# Shaping a nanobody against the NfuA cluster-binding domain

The target is the 4Fe-4S-binding domain of the Fe-S cluster biogenesis protein NfuA, from Actinomycetes.

Target sequence: MTIDQAQLEQLKQTLQADDYRLDVDVQGDSADVAIVAGPDACEECLVPKPLMQSMLAPVLGVQPDSIRLTYPTDKA

Starting nanobody, numbered sequentially along the chain and not by an antibody scheme: QVQLVESGGGLVQTGGSLRLSCAASGRTDSIYSMGWFRQAPGKEREFVSSINLVYGITWYANSVKGRFTISRDNAKNTVYLQMNSLKAEDTAVYYCAASTRPSLNRLREDRVDYWGQGTQVTVSS

In silico complex, binder last:
């Protein structure tokens, strides 16, 4: 599956409006995804990880369980 | 261009239940998120619950999780807040809120475009 670049850009812009940066690295059938909060972002306000994985999967061309997702609220 | 009308508030005893409704009218196809905030006397207005109408995702404040449920009708014109196991601390004016902004956040107060007039919920012992 190929990345849907138009949908990925739309998702990036939606997140940027709430001051998040979306970093994506697709590796074959898997992906590493980080959502990084800027100073004006509400870290606790983001959708739960399983829902984000389900939204990202068709955009990135991978299965939801193959997305390694890092959230701003993850313990450092 | 959007009007929100709350109903269902009232007086209830501790442990009781109420169901709030918020009916949206006007340009409702522009609404992306709806939710509920509440304000008790002498306190700042606080988030209670919200629903993303595009993806159906719901959020709850920690103080209401497991007791309150937000839902919507099939037409997405009305949202409901089912409030169970009510406590004295739930006494407040409850406001319906709506936003037209695409977002993957719970509804933030600073993103609200439209407010209802509020409905009083009073929980007595």
């Amino acid at each position: 599956m190929t990345i849907d670049q138009a949908q990925l850009e739309q998702l990036k812009q939606t997140l940027q409006a709430d001051d998040y940066r979306l970093d994506v690295d697709v590796q074959g059938d898997s992906a590493d995804v980080a959502i990084v909060a800027g100073p004006d972002a509400c870290e606790e306000c983001l959708v739960p990880k399983p829902l984000m994985q389900s939204m990202l999967a068709p955009v990135l061309g991978v299965q939801p369980d193959s997305i390694r997702l890092t959230y701003p609220t993850d313990k450092a | 261009q959007v009007q929100l009308v709350e109903s269902g508030g009232g007086l209830v005893q501790t442990g009781g239940s109420l169901r709030l409704s918020c009916a949206a009218s006007g340009r409702t196809d522009s609404i992306y998120s709806m939710g509920w905030f509440r304000q008790a006397p002498g306190k700042e207005r606080e988030f209670v619950s919200s629903i993303n109408l595009v993806y159906g995702i719901t959020w709850y404040a920690n103080s209401v999780k497991g007791r309150f449920t937000i839902s919507r009708d099939n037409a997405k014109n009305t949202v409901y807040l089912q409030m169970n196991s009510l406590k004295a601390e739930d006494t407040a004016v409850y406001y319906c809120a709506a936003s037209t902004r695409p977002s993957l956040n719970r509804l933030r107060e600073d993103r609200v475009d439209y407010w209802g007039q509020g409905t009083q919920v009073t929980v007595s012992s």

All structures and outcomes here are computed predictions, and none has been tested in an experiment.

## CDR3 and the target's helices and cysteine loop

The first trial is L104R, and predicted binding suffers badly. In the starting design, Leu104 of CDR3 rests against the target's helical residues Leu15, Met52 and Met55, while its backbone hydrogen-bonds to the target's Val47. With arginine, no reliable complex emerges, probably because a charge is costly to bury among such greasy side chains. The starting sequence remains the working design.

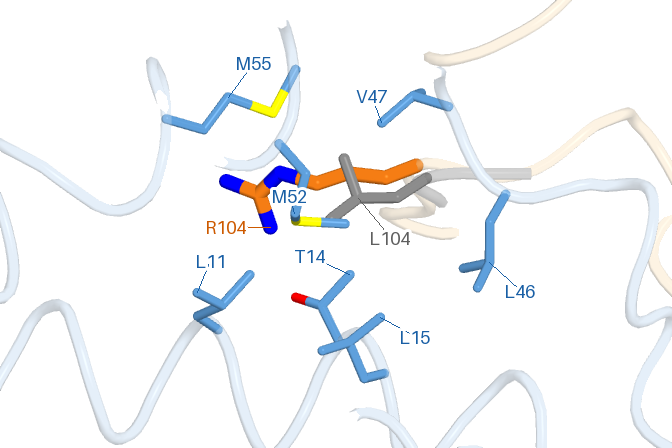
L104R near the target's Leu15, Val47, Met52 and Met55, with the old side chain in gray, the new one in orange and target residues in blue. Each close-up shows one of several predicted models, with close polar atoms joined by dashes; the discussion ignores those that don't recur across predictions.

According to the prediction, Y55F+R108L makes the binder worse at holding the target. In CDR2, Phe55 touches the target's Met55 just as Tyr55 does. In CDR3, Leu108 still meets the target's Cys42 but cannot make arginine's hydrogen bond to the Asp40 backbone. That bond is a plausible loss, though the trial cannot separate the two changes. Neither is kept.

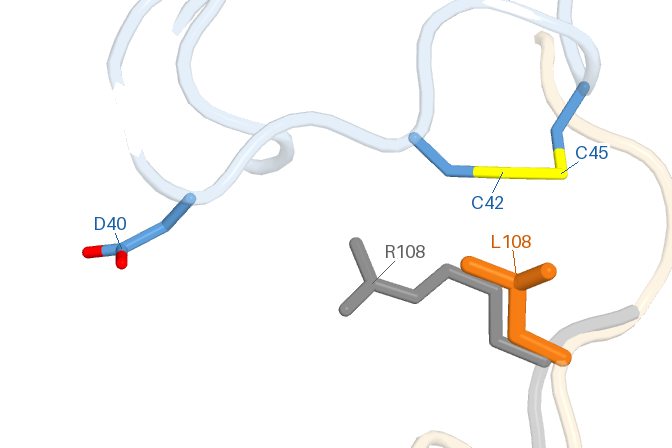
R108L beside the target's Asp40, Cys42 and Cys45.

R108P likely disfavors complex formation, and strongly. Where Arg108 reaches the target's Asp40 and Cys42, the proline variant has no dependable binding pose at all. Proline lacks both the length and the hydrogen-bond donors of arginine, and its ring may also distort CDR3. Arg108 stays.

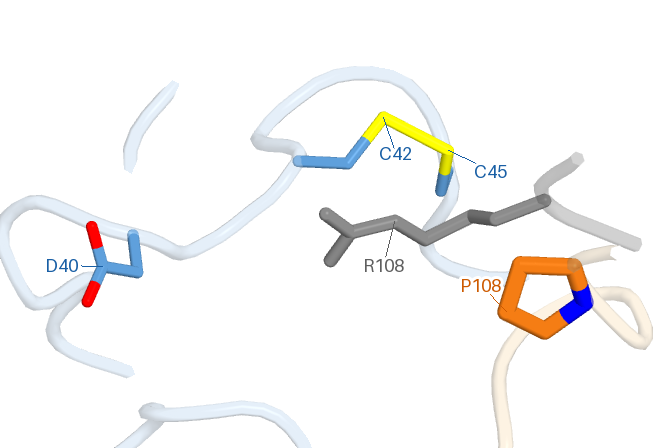
R108P with the target's Asp40, Cys42 and Cys45.

Applied to this binder, S103Y+L104I is predicted to be highly detrimental. The binder's Ser103 normally hydrogen-bonds to the target's Asp18, next to where Leu104 settles against the helices, but the variant cannot be placed with confidence. Tyrosine may be too bulky at 103, or isoleucine's branch near the backbone may fit poorly at 104. Both changes are dropped.

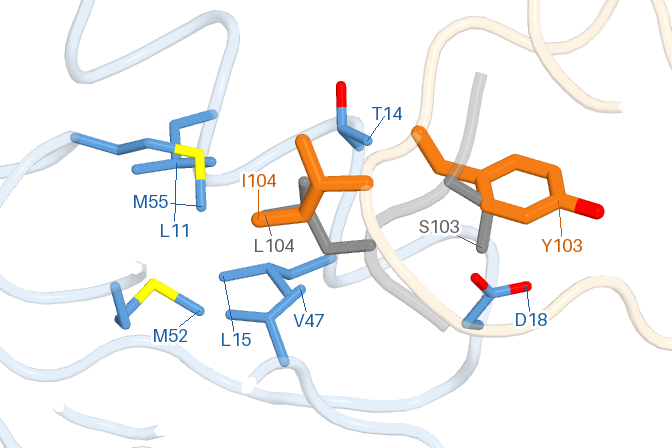
S103Y+L104I near the target's Leu15, Asp18, Val47, Met52 and Met55.

After L104Y, the binder is expected to hold the target more tightly than the working design does. Tyr104 keeps leucine's contacts, including the backbone hydrogen bond, and adds packing against the target's Leu11, Thr14 and Val47. The binder's Tyr55 also picks up the target's Leu51. The hydrophobic patch between the helices seems to have room that leucine leaves empty and an aromatic ring can fill. L104Y joins the working design.

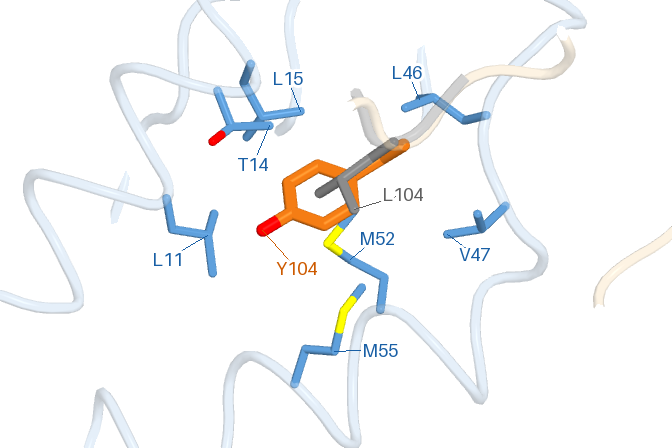
L104Y among the target's Leu11, Thr14, Leu15, Val47, Met52 and Met55.

With Y104K+R108G, predicted binding falls steeply. The binder gives up both the ring that covers the target's helices and the side chain that reaches its Asp40, and no credible pose remains. Lysine presumably poses the same charge problem as arginine at 104, although glycine at 108 could be damaging too. The working design is unchanged.

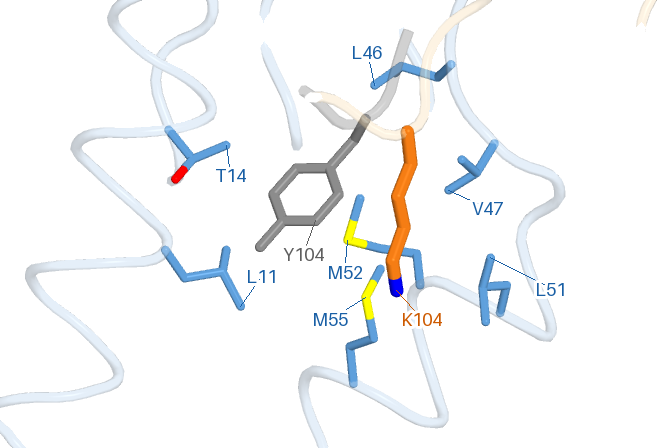
Y104K, laid onto the earlier design's pose, near the target's Leu11, Thr14, Val47, Met52 and Met55.

## CDR2 and the middle of CDR3

The prediction for Y55F, now on its own, is a binder much worse at holding the target. Tyr55 lies against the target's Leu51 and Met55, whereas Phe55 makes no lasting contact. CDR3 shifts as well: Tyr104 loses the target's Val47, backbone bond included, and Met52. The binder's Asn105 gains hydrogen bonds to the target's Asp18 and Val47 backbone and touches Leu46. The contacts do not explain why removing a hydroxyl has such reach, but the disturbance at 104 may account for the cost. The change is discarded.

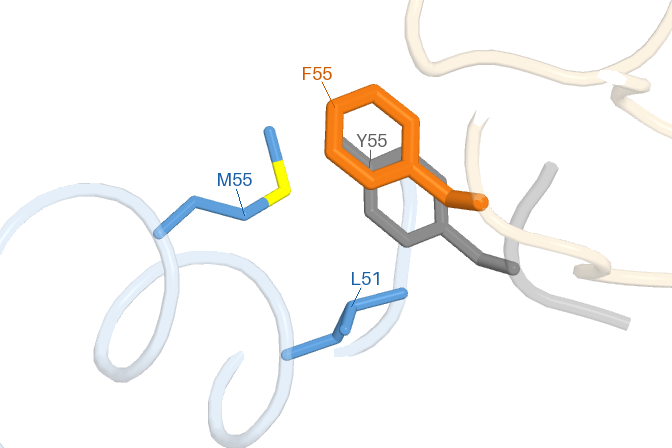
Y55F beside the target's Leu51 and Met55.

N105D likely works heavily against complex formation. The binder's Asn105 nestles against the target's Asp18, Tyr20 and Cys45 and hydrogen-bonds to Tyr20. Aspartate has nearly the same shape and preserves all of this, but it puts a negative charge close to the target's Asp18. Repulsion is the natural inference, and the neutral amide stays.

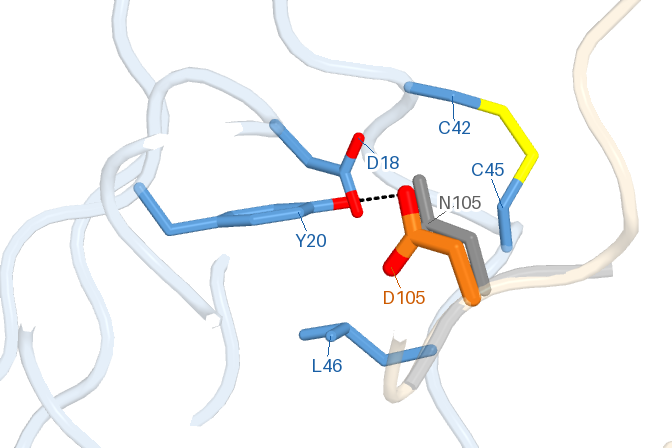
N105D with the target's Asp18, Tyr20 and Cys45.

R108H is predicted to be very harmful to binding. His108 touches the target's Cys42 and Cys45, and Trp59 in CDR2 gains a hydrogen bond to the Cys45 backbone, but the bond from 108 to the target's Asp40 disappears. Histidine is shorter than arginine and mostly uncharged, which may suit this acidic loop poorly. Arg108 is retained.

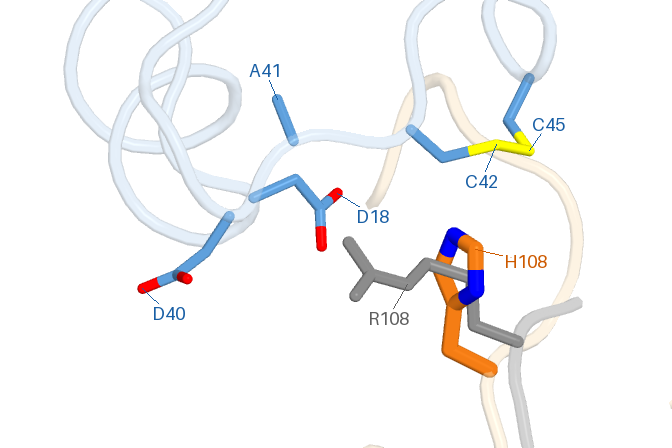
R108H next to the target's Asp40, Cys42 and Cys45.

After Y55N+Y104A, the modelled hold on the target is far looser than that of the working design. Both tyrosines cover hydrophobic surface on the target's helices, and their replacements yield no convincing complex. Alanine is probably too small for the patch and asparagine may be too polar for the target's Leu51 and Met55, but their shares of the loss are unknown. Neither is carried forward.

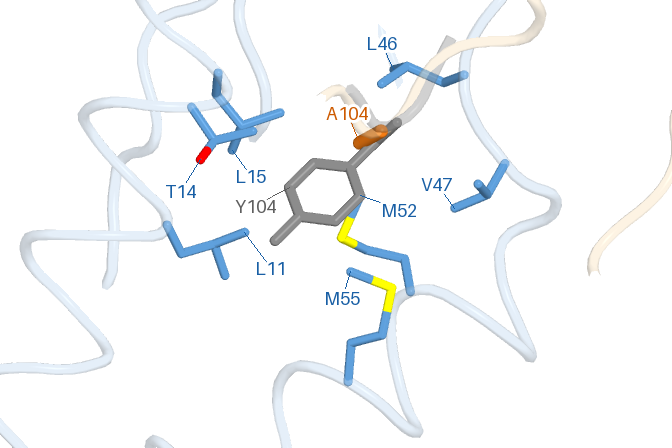
Y104A facing the target's Leu11, Thr14, Leu15, Met52 and Met55.

## CDR3 around the target's Asp18, Cys45 and Thr14

As for R111D, computed binding suffers. The binder's Arg111 forms a salt bridge with the target's Asp18 and a hydrogen bond to its Ala17 backbone, and Asp111 replaces these with a like charge near Asp18. The binder's Arg101 takes over the salt bridge, perhaps softening the blow. However, Tyr55 loses the target's Leu51, and Arg108 its bond to the target's Asp40. The working design keeps Arg111.

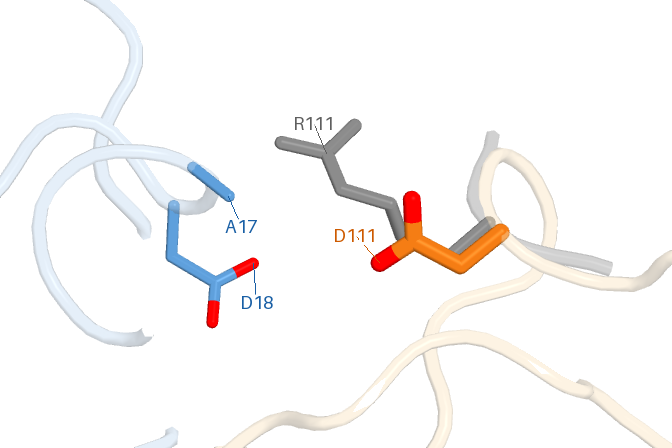
R111D near the target's Ala17 and Asp18.

According to the prediction, Y104S+N105L leaves the binder far less able to hold the target. Tyr104's broad packing and Asn105's hydrogen bond to the target's Tyr20 give way to a variant with no trustworthy pose. The pair puts a small polar residue on a greasy patch and a greasy residue by the target's Asp18, and either mismatch could be responsible. Both are set aside.

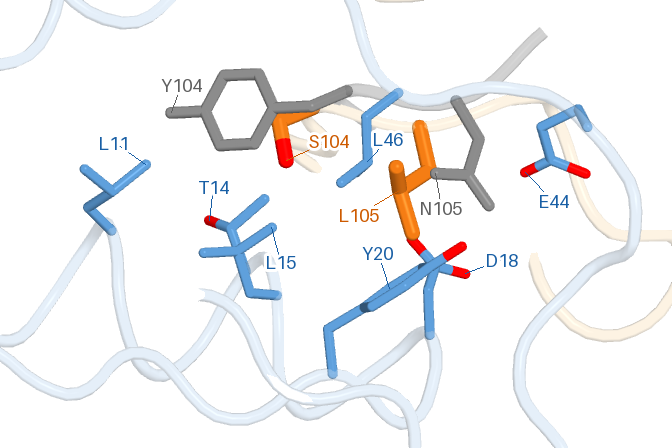
Y104S+N105L near the target's Leu11, Thr14, Leu15, Asp18 and Tyr20.

R106K likely disfavors the complex by a wide margin. Lys106 still leans on the target's Cys45 but loses the backbone-to-backbone hydrogen bond that Arg106 makes with it. The binder's Tyr55 and Tyr104 slip off the target's Leu51 and Val47, respectively, while its Ile57 gains Val47 and its Arg101 gains Ala17. Since the charge is unchanged, arginine's shape may be what helps position the loop backbone. Arg106 stays.

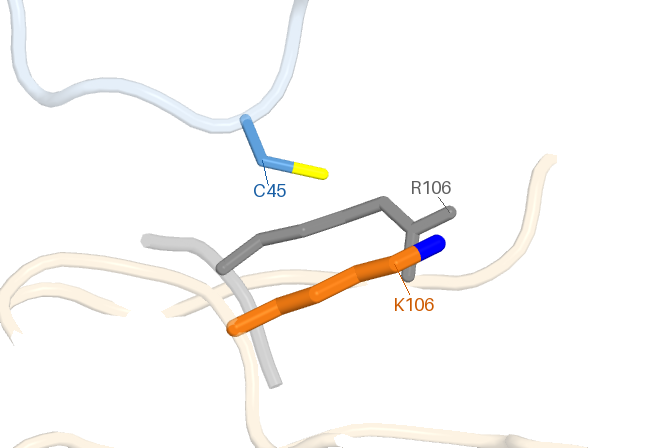
R106K beside the target's Cys45.

In this binder, P102R is predicted to be severely detrimental. Pro102 only grazes the target's Thr14, while Arg102 both packs against it and hydrogen-bonds to it. The binder's Ile57 and Asn105 gain contacts too. Yet Tyr104 loses its packing and backbone bond with the target's Val47, and Tyr55 loses the target's Leu51. Proline's rigidity may keep CDR3 in register, which would matter more than an extra bond nearby. The change is not kept.

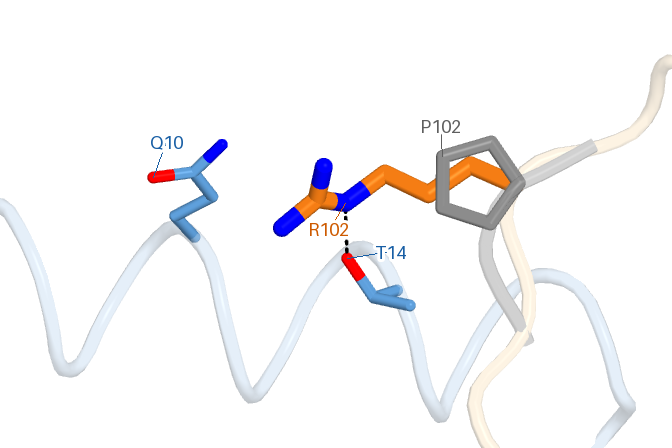
P102R with the target's Gln10 and Thr14.

## The flanks of the interface

After Y55I+S103T, the binder is expected to grip the target more tightly than the working design does. Ile55 keeps the target's Leu51 but not its Met55, and Thr103 preserves serine's hydrogen bond to the target's Asp18. The binder's Ile57 now packs against the target's Val47, while Tyr104 gives up that packing but retains its backbone bond there. Isoleucine may seat CDR2 better, or threonine may steady CDR3, but the contacts offer no clear explanation and neither change is tried alone. Both enter the working design.

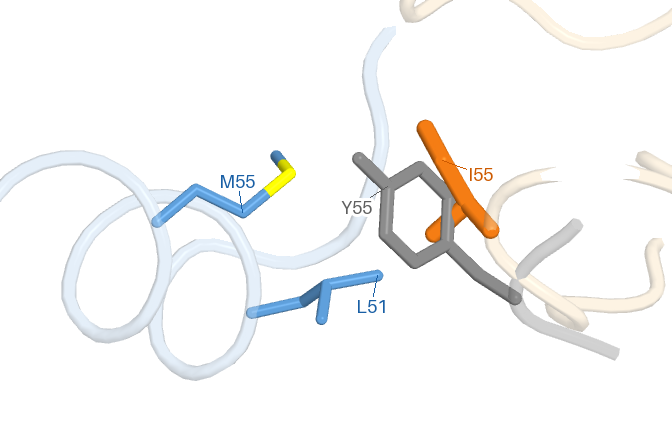
Y55I beside the target's Leu51 and Met55.

With R108K+R111Y, predicted binding drops sharply. Lys108 keeps the target's Cys42 and Cys45 but misses the Asp40 backbone. Tyr111 trades the salt bridge with the target's Asp18 for a hydrogen bond and packing, while the binder's Arg101 moves in to pair with Asp18 and bond to the Ala17 backbone. These substitutes appear insufficient, though the loss cannot be assigned to either change. Both arginines stay.

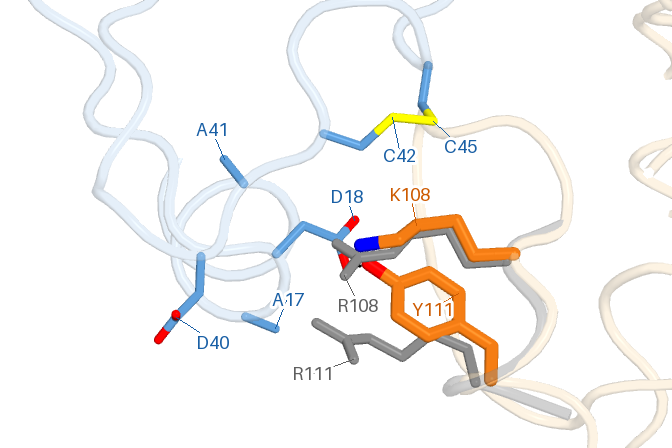
R108K+R111Y near the target's Ala17, Asp18, Asp40, Cys42 and Cys45.

## The assembled interface

The best design overall carries Y55I+S103T+L104Y. It is predicted to bind far better than the starting nanobody, with a confidently modelled interface.

Final sequence: QVQLVESGGGLVQTGGSLRLSCAASGRTDSIYSMGWFRQAPGKEREFVSSINLVIGITWYANSVKGRFTISRDNAKNTVYLQMNSLKAEDTAVYYCAASTRPTYNRLREDRVDYWGQGTQVTVSS

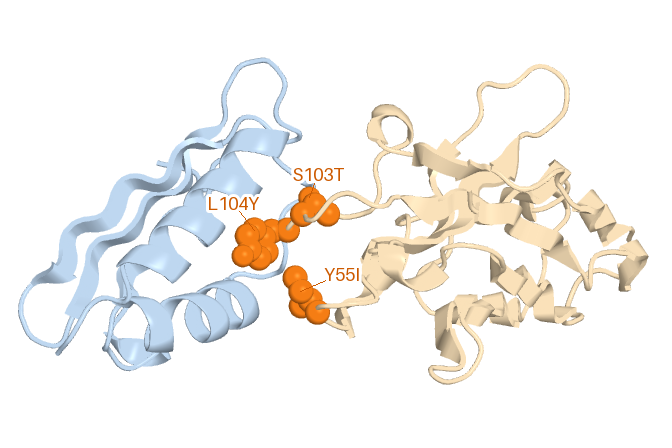
The final complex, with the target in pale blue, the binder in pale orange and the side chains that differ from the start as orange spheres.

The predictions favor a large, uncharged side chain at binder position 104, filling the patch formed by the target's Leu11, Thr14, Leu15, Met52 and Met55. Tyrosine does best of those tried. Beside it, they favor a hydrophobic CDR2 face, with Ile55, Ile57 and Trp59 covering the target's Val47, Pro48 and Leu51. Fit seems to count as well as greasiness, since phenylalanine at 55 fares poorly.

Around the target's Asp18 and Tyr20, the preferred binder residues are a small hydroxyl side chain at 103, a neutral asparagine at 105 and a positive arginine at 111. Along the target's cysteine loop, arginine is preferred at both 106, whose backbone pairs with Cys45, and 108, which reaches the Asp40 backbone. No variant replacing either does as well, even with lysine.

The models argue against charged or very small residues at 104, acidic residues near the target's Asp18, and giving up Pro102 for a new contact. Extra contacts bring no predicted benefit in the variants that lose CDR3's backbone hydrogen bonds to the target's Cys45 or Val47.